Fitting a minibinder to the strand edge of a DUF4180 protein

The edge of a β-sheet poses a double chemical problem. Its backbone amides and carbonyls need hydrogen-bond partners at the right spacing, while the nonpolar side chains on either face need cover that does not push those partners away. The target here was a bacterial DUF4180 domain-containing protein, approached with an 89-residue minibinder. All structures and outcomes were computed, so effects on binding are predictions rather than measurements.

Target sequence: MKTDIMRKNETEVAVIYSDEPLITDIQSALDLAMTVKHETGCTNIALNKDAVTDGFFILSTCLAGEILQKFVNYGIRFAIYGDFSKYTDGWLF

Starting binder: QQLQQADVALLIINSSGDNYKFFVWIGGKPVLLLSVKPEEISEDVVEKVKERAEEIFKEKGLEKNIEIFKSLISILFESIFKELKKKQQ

Computed backbone of the complex, before any changes:
């Protein structure tokens, strides 16, 4: 796991890259966010797509909604970057 | 019922294909902010993405998210597109 802390306009973001899944369920998402906050002070997280389970992007799992609701409650902002070409119909699941 | 599940905590930056696309996840689906060619990546693009996000957030009643996401967009653009600009060369 590689982490780069970037700052602009009093906002800090932990930009993370991982070859392995880091977010696979609600608990792992919260564990990641709390670990990053504890170690770096950042509550804004950017993560490569391959570190997030495919189930997050499948609406029928409800995983994205549940995780994002938790993040809203804890003041966590989240970004995902990468190659989303396998979701060919415009990211709608 | 409302679109409260649609409150925004997620920004998506898609770097696949010929264009780079910026989305925010609202109401269970991505909403496109901007699509740009790799050679057009610039500071002007950052401002356009922020303006589009502000417009969409106001339209959806998500005004509380505007300022934090504008800063997030600036930071992520700097970090991620530094890597992408290297690939253009």
């Amino acid at each position: 796991m590689k982490t780069d802390i970037m700052r602009k306009n009093e906002t800090e973001v932990a930009v993370i890259y991982s070859d392995e899944p880091l977010i696979t369920d609600i608990q792992s998402a919260l564990d990641l966010a709390m670990t990053v906050k504890h170690e770096t002070g950042c509550t804004n997280i950017a993560l490569n797509k391959d570190a997030v389970t495919d189930g997050f992007f499948i609406l029928s799992t409800c995983l994205a909604g549940e995780i994002l609701q938790k993040f809203v409650n804890y003041g966590i902002r989240f970004a995902i970057y990468g190659d989303f070409s396998k979701y060919t119909d415009g990211w709608l699941f | 019922q409302q679109l409260q599940q649609a409150d925004v905590a997620l920004l998506i930056i898609n770097s696949s294909g010929d264009n780079y696309k910026f989305f925010v996840w609202i109401g269970g689906k991505p909403v496109l902010l901007l699509s740009v060619k790799p050679e057009e990546i610039s500071e002007d693009v950052v401002e356009k993405v922020k303006e589009r996000a502000e417009e969409i957030f106001k339209e959806k009643g998500l005004e509380k998210n505007i300022e934090i996401f504008k800063s997030l967009i600036s930071i992520l653009f700097e970090s991620i597109f530094k890597e992408l600009k290297k690939k253009q060369q």

The binder's first strand paired with the target's backbone at Phe78, Ile80 and Gly82. Its second helix lay across the target's sheet, from Met6 and Val13 to Ala79 and Tyr81. Each variant was made from the running best, initially this design, and replaced it only if superior. Edits always refer to the binder.

S74T+I75E+L76K was far inferior by the score. No reliable pose emerged. On the binder's helix, Ser74 had touched the target's Lys8, Ile75 had covered its Met6, Arg7, Lys8, Thr11 and Val13, and Leu76 had met its Ala46 and Ala79. Placing two charges on this largely nonpolar surface probably cost too much, since charged groups resist losing their water.

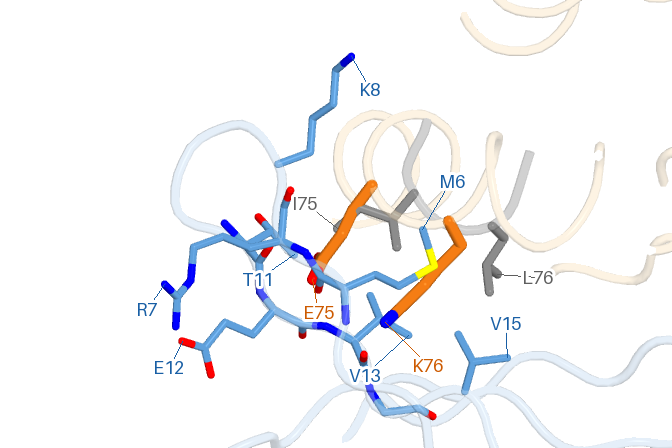
I75E and L76K laid onto the earlier pose near the target's Met6, Lys8 and Val13, with old side chains gray, new ones orange and target residues blue. Here and below, any dashes link polar atoms that lie close in one sampled model; some don't hold up in repeat predictions, and the text doesn't count them.

L10F+S71N came out about level by the score and was not kept. The binder's Leu10 had contacted the target's Phe56, Leu68, Phe78, Ala79 and Ile80, whereas phenylalanine reached only Leu68 and Phe78. On the helix, Asn71 added hydrogen bonds to the target's Asn9 and Thr11, but Phe69 left the target's Arg77. Gains and losses may have cancelled.

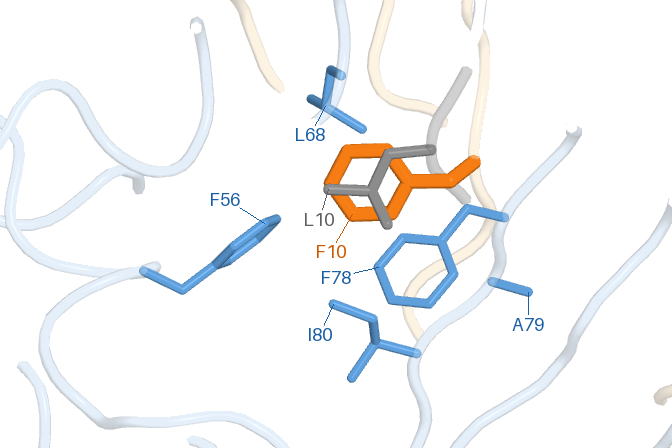
L10F among the target's Phe56, Leu68, Phe78 and Ile80.

L11F+N14R+F69I+L76D proved inferior by the score. Its placement was uncertain. The edits altered two strand residues that had hydrogen-bonded to the target's backbone, removed the ring beside its Arg77, and put a carboxylate where leucine had covered its two alanines. That charge was a plausible liability, though not an isolated one.

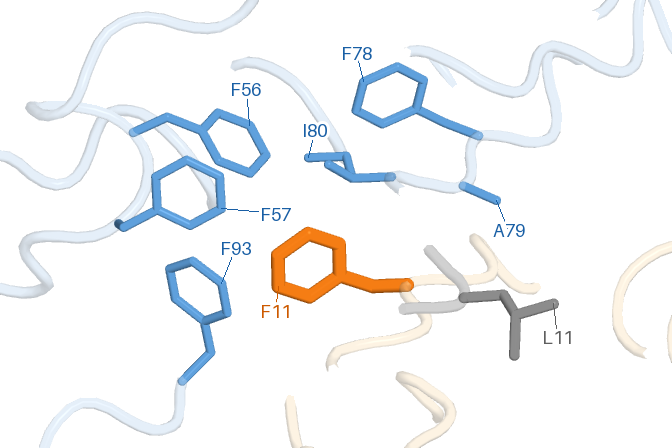
L11F near the target's Phe78, Ile80 and Phe93.

By the score, L10Q+L11F+K29P+E78R was inferior. Again the complex could not be modelled with confidence. Glutamine brought a polar amide to the binder position nestled among the target's Phe56, Leu68 and Phe78, a likely mismatch. The binder's Glu78 had also leaned on the target's Met6, while its Lys29 had made no lasting contact.

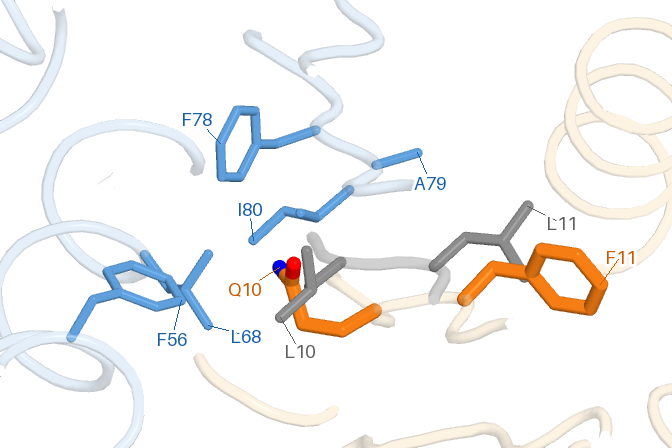
L10Q and L11F by the target's Phe56, Leu68 and Phe78.

The score placed F69L+L76Q as far inferior. With no trustworthy pose, only the old contacts offered clues: the binder's Phe69 against the target's Arg77, and its Leu76 against the target's alanines. Even an uncharged polar group might have been unwelcome at position 76, although losing the ring could also have been responsible.

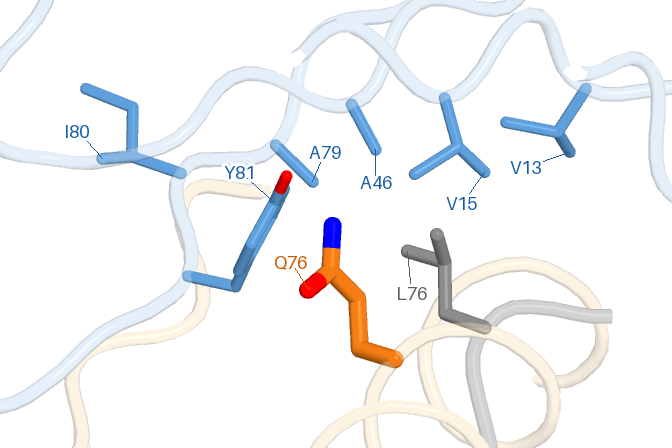
L76Q facing the target's Ala46, Ala79 and Tyr81.

I12Y+I13A+S16R+I75L was far inferior by the score. It yielded no dependable complex. The binder's Ile12, Ile13 and Ser16 had met the target's Phe84, Tyr81 and Asp83, respectively. Alanine offered less cover for the tyrosine, and leucine moved the branch point of the broadly engaged Ile75, so shape could have suffered on both strand and helix.

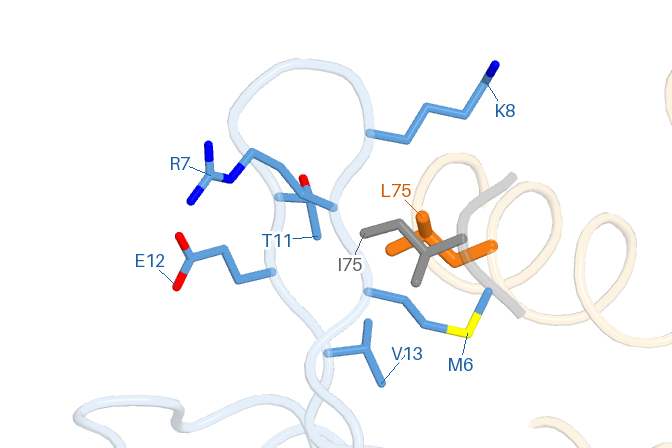
I75L beside the target's Met6, Lys8 and Val13.

S16Y+I75F turned out inferior by the score. The pose was unresolved. One ring replaced the small loop serine near the target's Asp83, and another replaced the isoleucine between its Met6 and Val13. Either might have been too bulky.

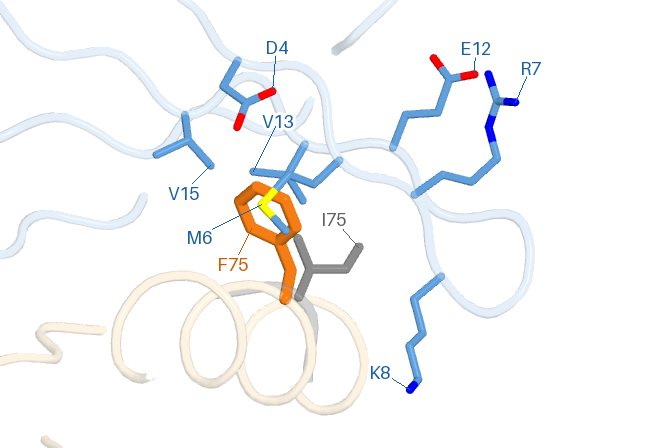
I75F laid onto the earlier pose near the target's Met6, Arg7 and Val13.

I12A+F69Y+L72P+I75F also ranked as inferior by the score. No convincing pose formed. The binder's Leu72 had rested on the target's Val13, and proline, lacking an amide hydrogen, may have disrupted that helix. Shrinking Ile12, which had met the target's Phe84, and changing positions 69 and 75 left other explanations open.

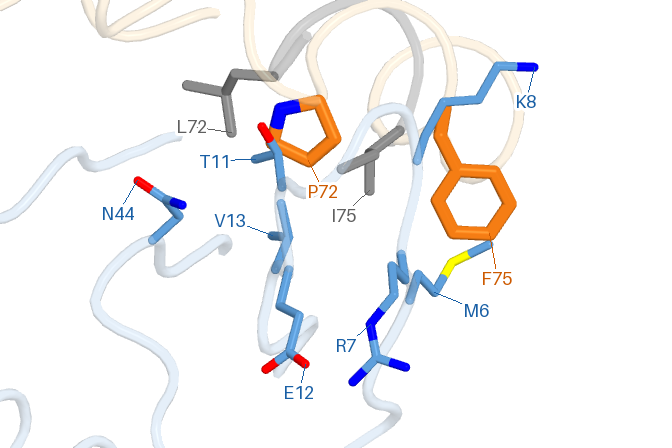
I75F and L72P laid onto the earlier pose by the target's Met6, Val13 and Asn44.

L11I+F69W+S71G+I80A was superior by the score and became the running best. The binder's Trp69 stayed on the target's Arg77, offering a broader ring of the kind that suits arginine, and Ala80 still reached the target's Tyr81. Gly71 only grazed the target, and Ile11 lost the backbone bonds that leucine had made. Meanwhile, the binder's Leu72, Leu76 and Glu83 gained contacts with the target's Ala79, Tyr81 and Tyr17, respectively. Smaller side chains may have let the helix settle differently, but no single edit could be credited.

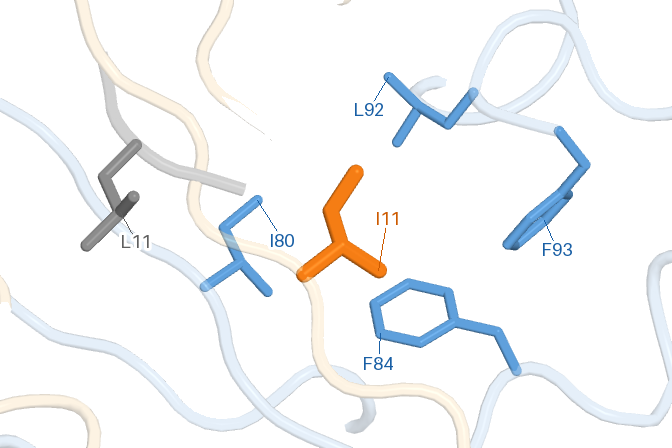
L11I near the target's Ile80 and Phe84, with the old binder laid onto the new pose.

With I13L+L72I+L76V, the design was superior by the score, and all three edits were carried forward. The binder's Ile72 kept the target's Val13 and Arg77 while trading Ala79 for Asn44. Val76 retained only the target's Tyr81, and Leu13 remained loosely engaged. The contacts showed no obvious gain, though these compact, still nonpolar helix residues may have fitted the sheet better.

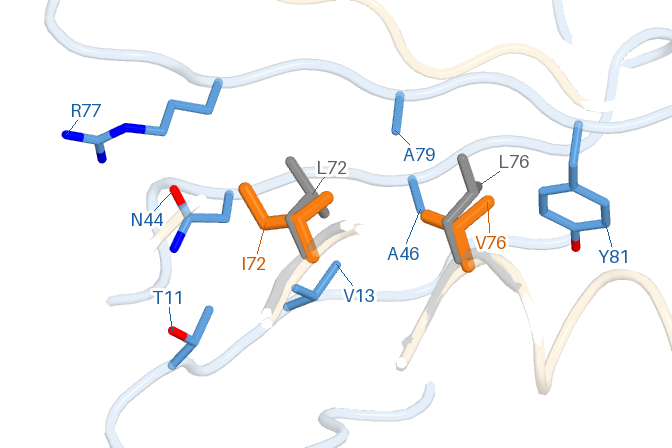
L72I and L76V over the target's Val13, Asn44, Arg77 and Tyr81.

I12G+W25Y+P30I+E78A was inferior by the score. The binder's Gly12 gave up packing against the target's Phe84, and Ala78 no longer held its Met6. Tyr25 kept the target's Leu68, while Ile30 exchanged its Phe93 for Leu92. The two shortened side chains probably left useful surface uncovered.

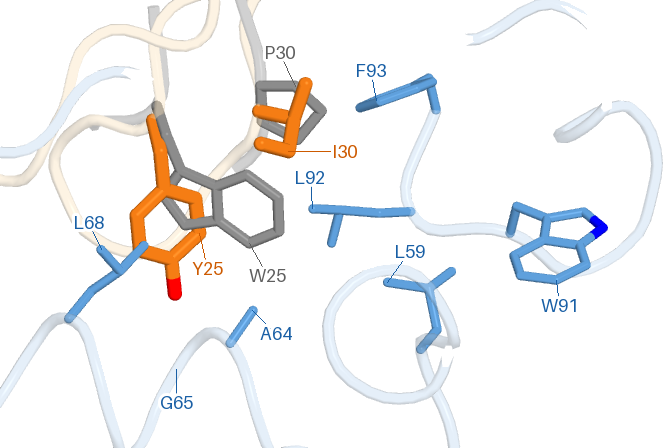
W25Y and P30I near the target's Leu68, Leu92 and Phe93.

For L13A+N14E+P30A+S74T, the result was inferior by the score. The binder's Ala13 touched the target's Phe84, and Glu14 made backbone bonds with its Gly82 and Phe84 but brought a negative charge near its Asp83. Ala30 and Thr74 kept their partners. Elsewhere, the binder lost contacts with the target's Met6 and Tyr81, which may have outweighed the new bonds.

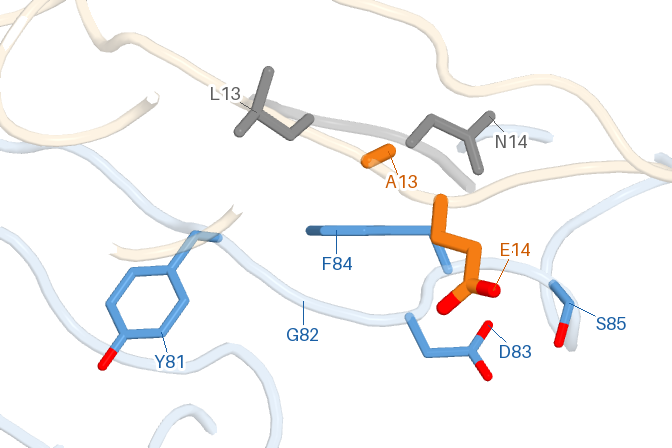
N14E and L13A along the target's Gly82, Asp83 and Phe84.

I11R+S15T+G71T+E78D gave a design inferior by the score. The binder shifted, its Arg11 meeting the target's Phe84, its Thr15 hydrogen-bonding to Asp83, and its Thr71 touching Lys8 and Thr11. The shorter Asp78 lost the target's Met6. Binder residues 7 and 8 now bonded to the target's Phe78 and Ile80, suggesting a slipped strand pairing that the new contacts did not repay.

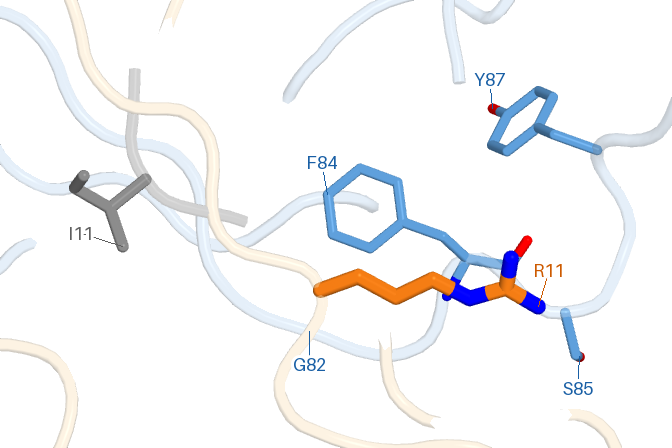
I11R by the target's Phe84 and Ser85, with the old binder laid onto the new pose.

L10Y+P30R+I72V+E78L was far inferior by the score. The binder's Tyr10 kept the target's Ile80 but exchanged Ala79 for Leu92 and Phe93, whose backbone Arg30 now hydrogen-bonded. Val72 lost the target's Arg77, and Leu78 lost its Met6. Engaging the target's tail apparently did not compensate, though the size of the drop was not explained.

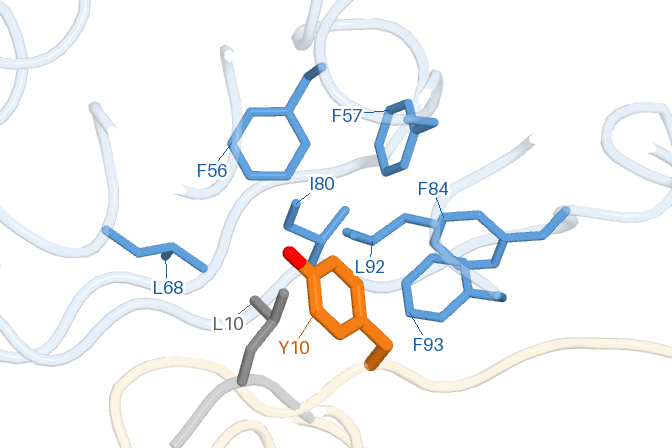
L10Y near the target's Ile80, Leu92 and Phe93, with the old binder laid onto the new pose.

The score rated V8R+N14D superior, making it the running best. The binder's Arg8 lay against the target's Val72, where valine had touched Leu68. Asp14 packed against the target's Phe84 and hydrogen-bonded to its backbone, despite the like charge of nearby Asp83. The binder's Ile11 and Leu13 regained backbone bonds to the target's Phe78 and Ile80, and Leu10 recovered its Phe56. Restored strand pairing plausibly outweighed the contacts that Val76 and Ala80 lost with the target's Tyr81.

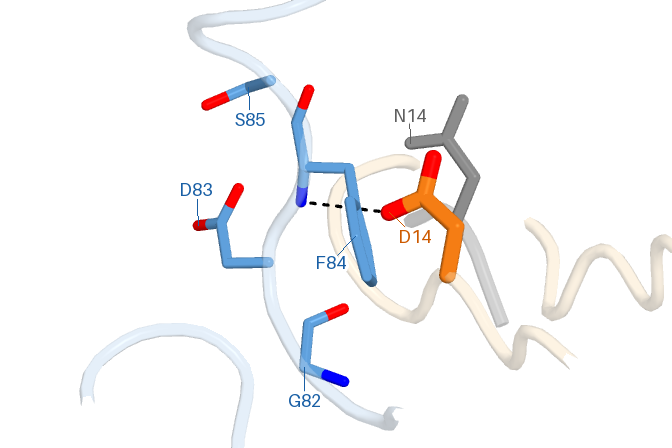
N14D beside the target's Asp83 and Phe84.

L13V+F57L was inferior by the score. The binder's Val13 preserved the backbone bonds and the contact with the target's Tyr81, though Leu10 lost the target's Ala79. Binder position 57 had no steady target contact before or after. The interface explained little, and a change within the binder's own fold was possible.

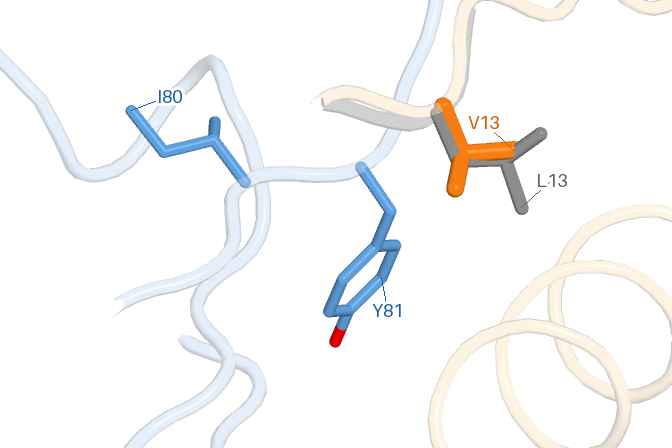
L13V next to the target's Ile80 and Tyr81.

Q4R+P30Q+E78K ranked as inferior by the score. The binder's Arg4 merely brushed the target's Val72, Gln30 traded its Trp91 for Phe93, and Lys78 still reached its Met6. Ile75 lost the target's Glu12. These modest changes gave no clear cause, although replacing proline may have loosened the binder's loop.

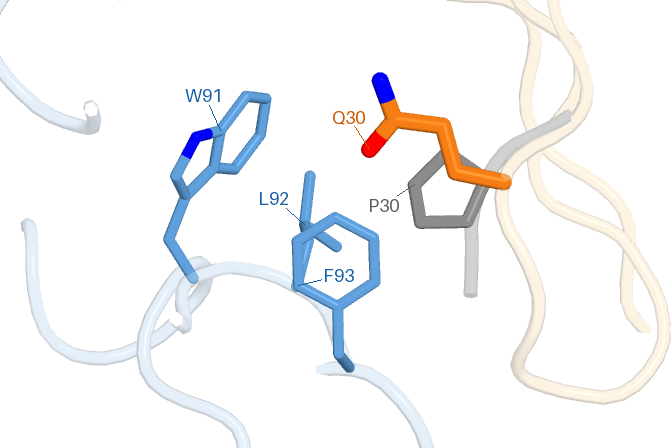
P30Q near the target's Trp91 and Phe93.

The best design overall carried V8R+L11I+I13L+N14D+F69W+S71G+L72I+L76V+I80A. It was far superior to the start by the score, with a confidently predicted interface that included salt bridges from its Asp7 and Glu43 to the target's Arg77 and Lys8, respectively.

Final binder: QQLQQADRALIILDSSGDNYKFFVWIGGKPVLLLSVKPEEISEDVVEKVKERAEEIFKEKGLEKNIEIWKGIISIVFESAFKELKKKQQ

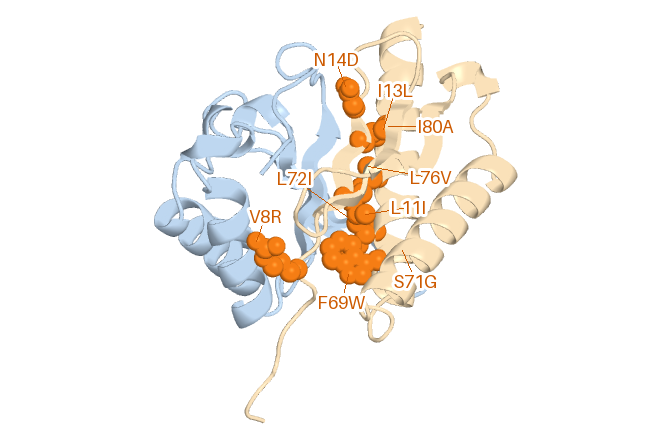
The final complex, with the target pale blue, the binder pale orange and side chains that differ from the start as orange spheres.

For this target, the predictions favor a binder strand whose residues 11, 13 and 15 pair with the target's backbone at Phe78, Ile80 and Gly82. Nonpolar side chains belong alongside: binder Leu10 against the target's Phe56 and Phe78, Ile12 against its Phe84 and Trp91, and Leu13 against its Tyr81. Aspartate is tolerated at binder position 14, and Pro30 is worth keeping beside the target's Trp91.

On the binder's helix, they favor tryptophan at 69 against the target's Arg77, isoleucines at 72 and 75 over its Val13, glutamate at 78 along its Met6, and a compact nonpolar residue at 76. They argue against polar or charged residues at 76, replacing Ile75 or Glu78, shrinking Ile12, and proline within the helix. Because every variant combined edits, these preferences remain inferences from groups of changes.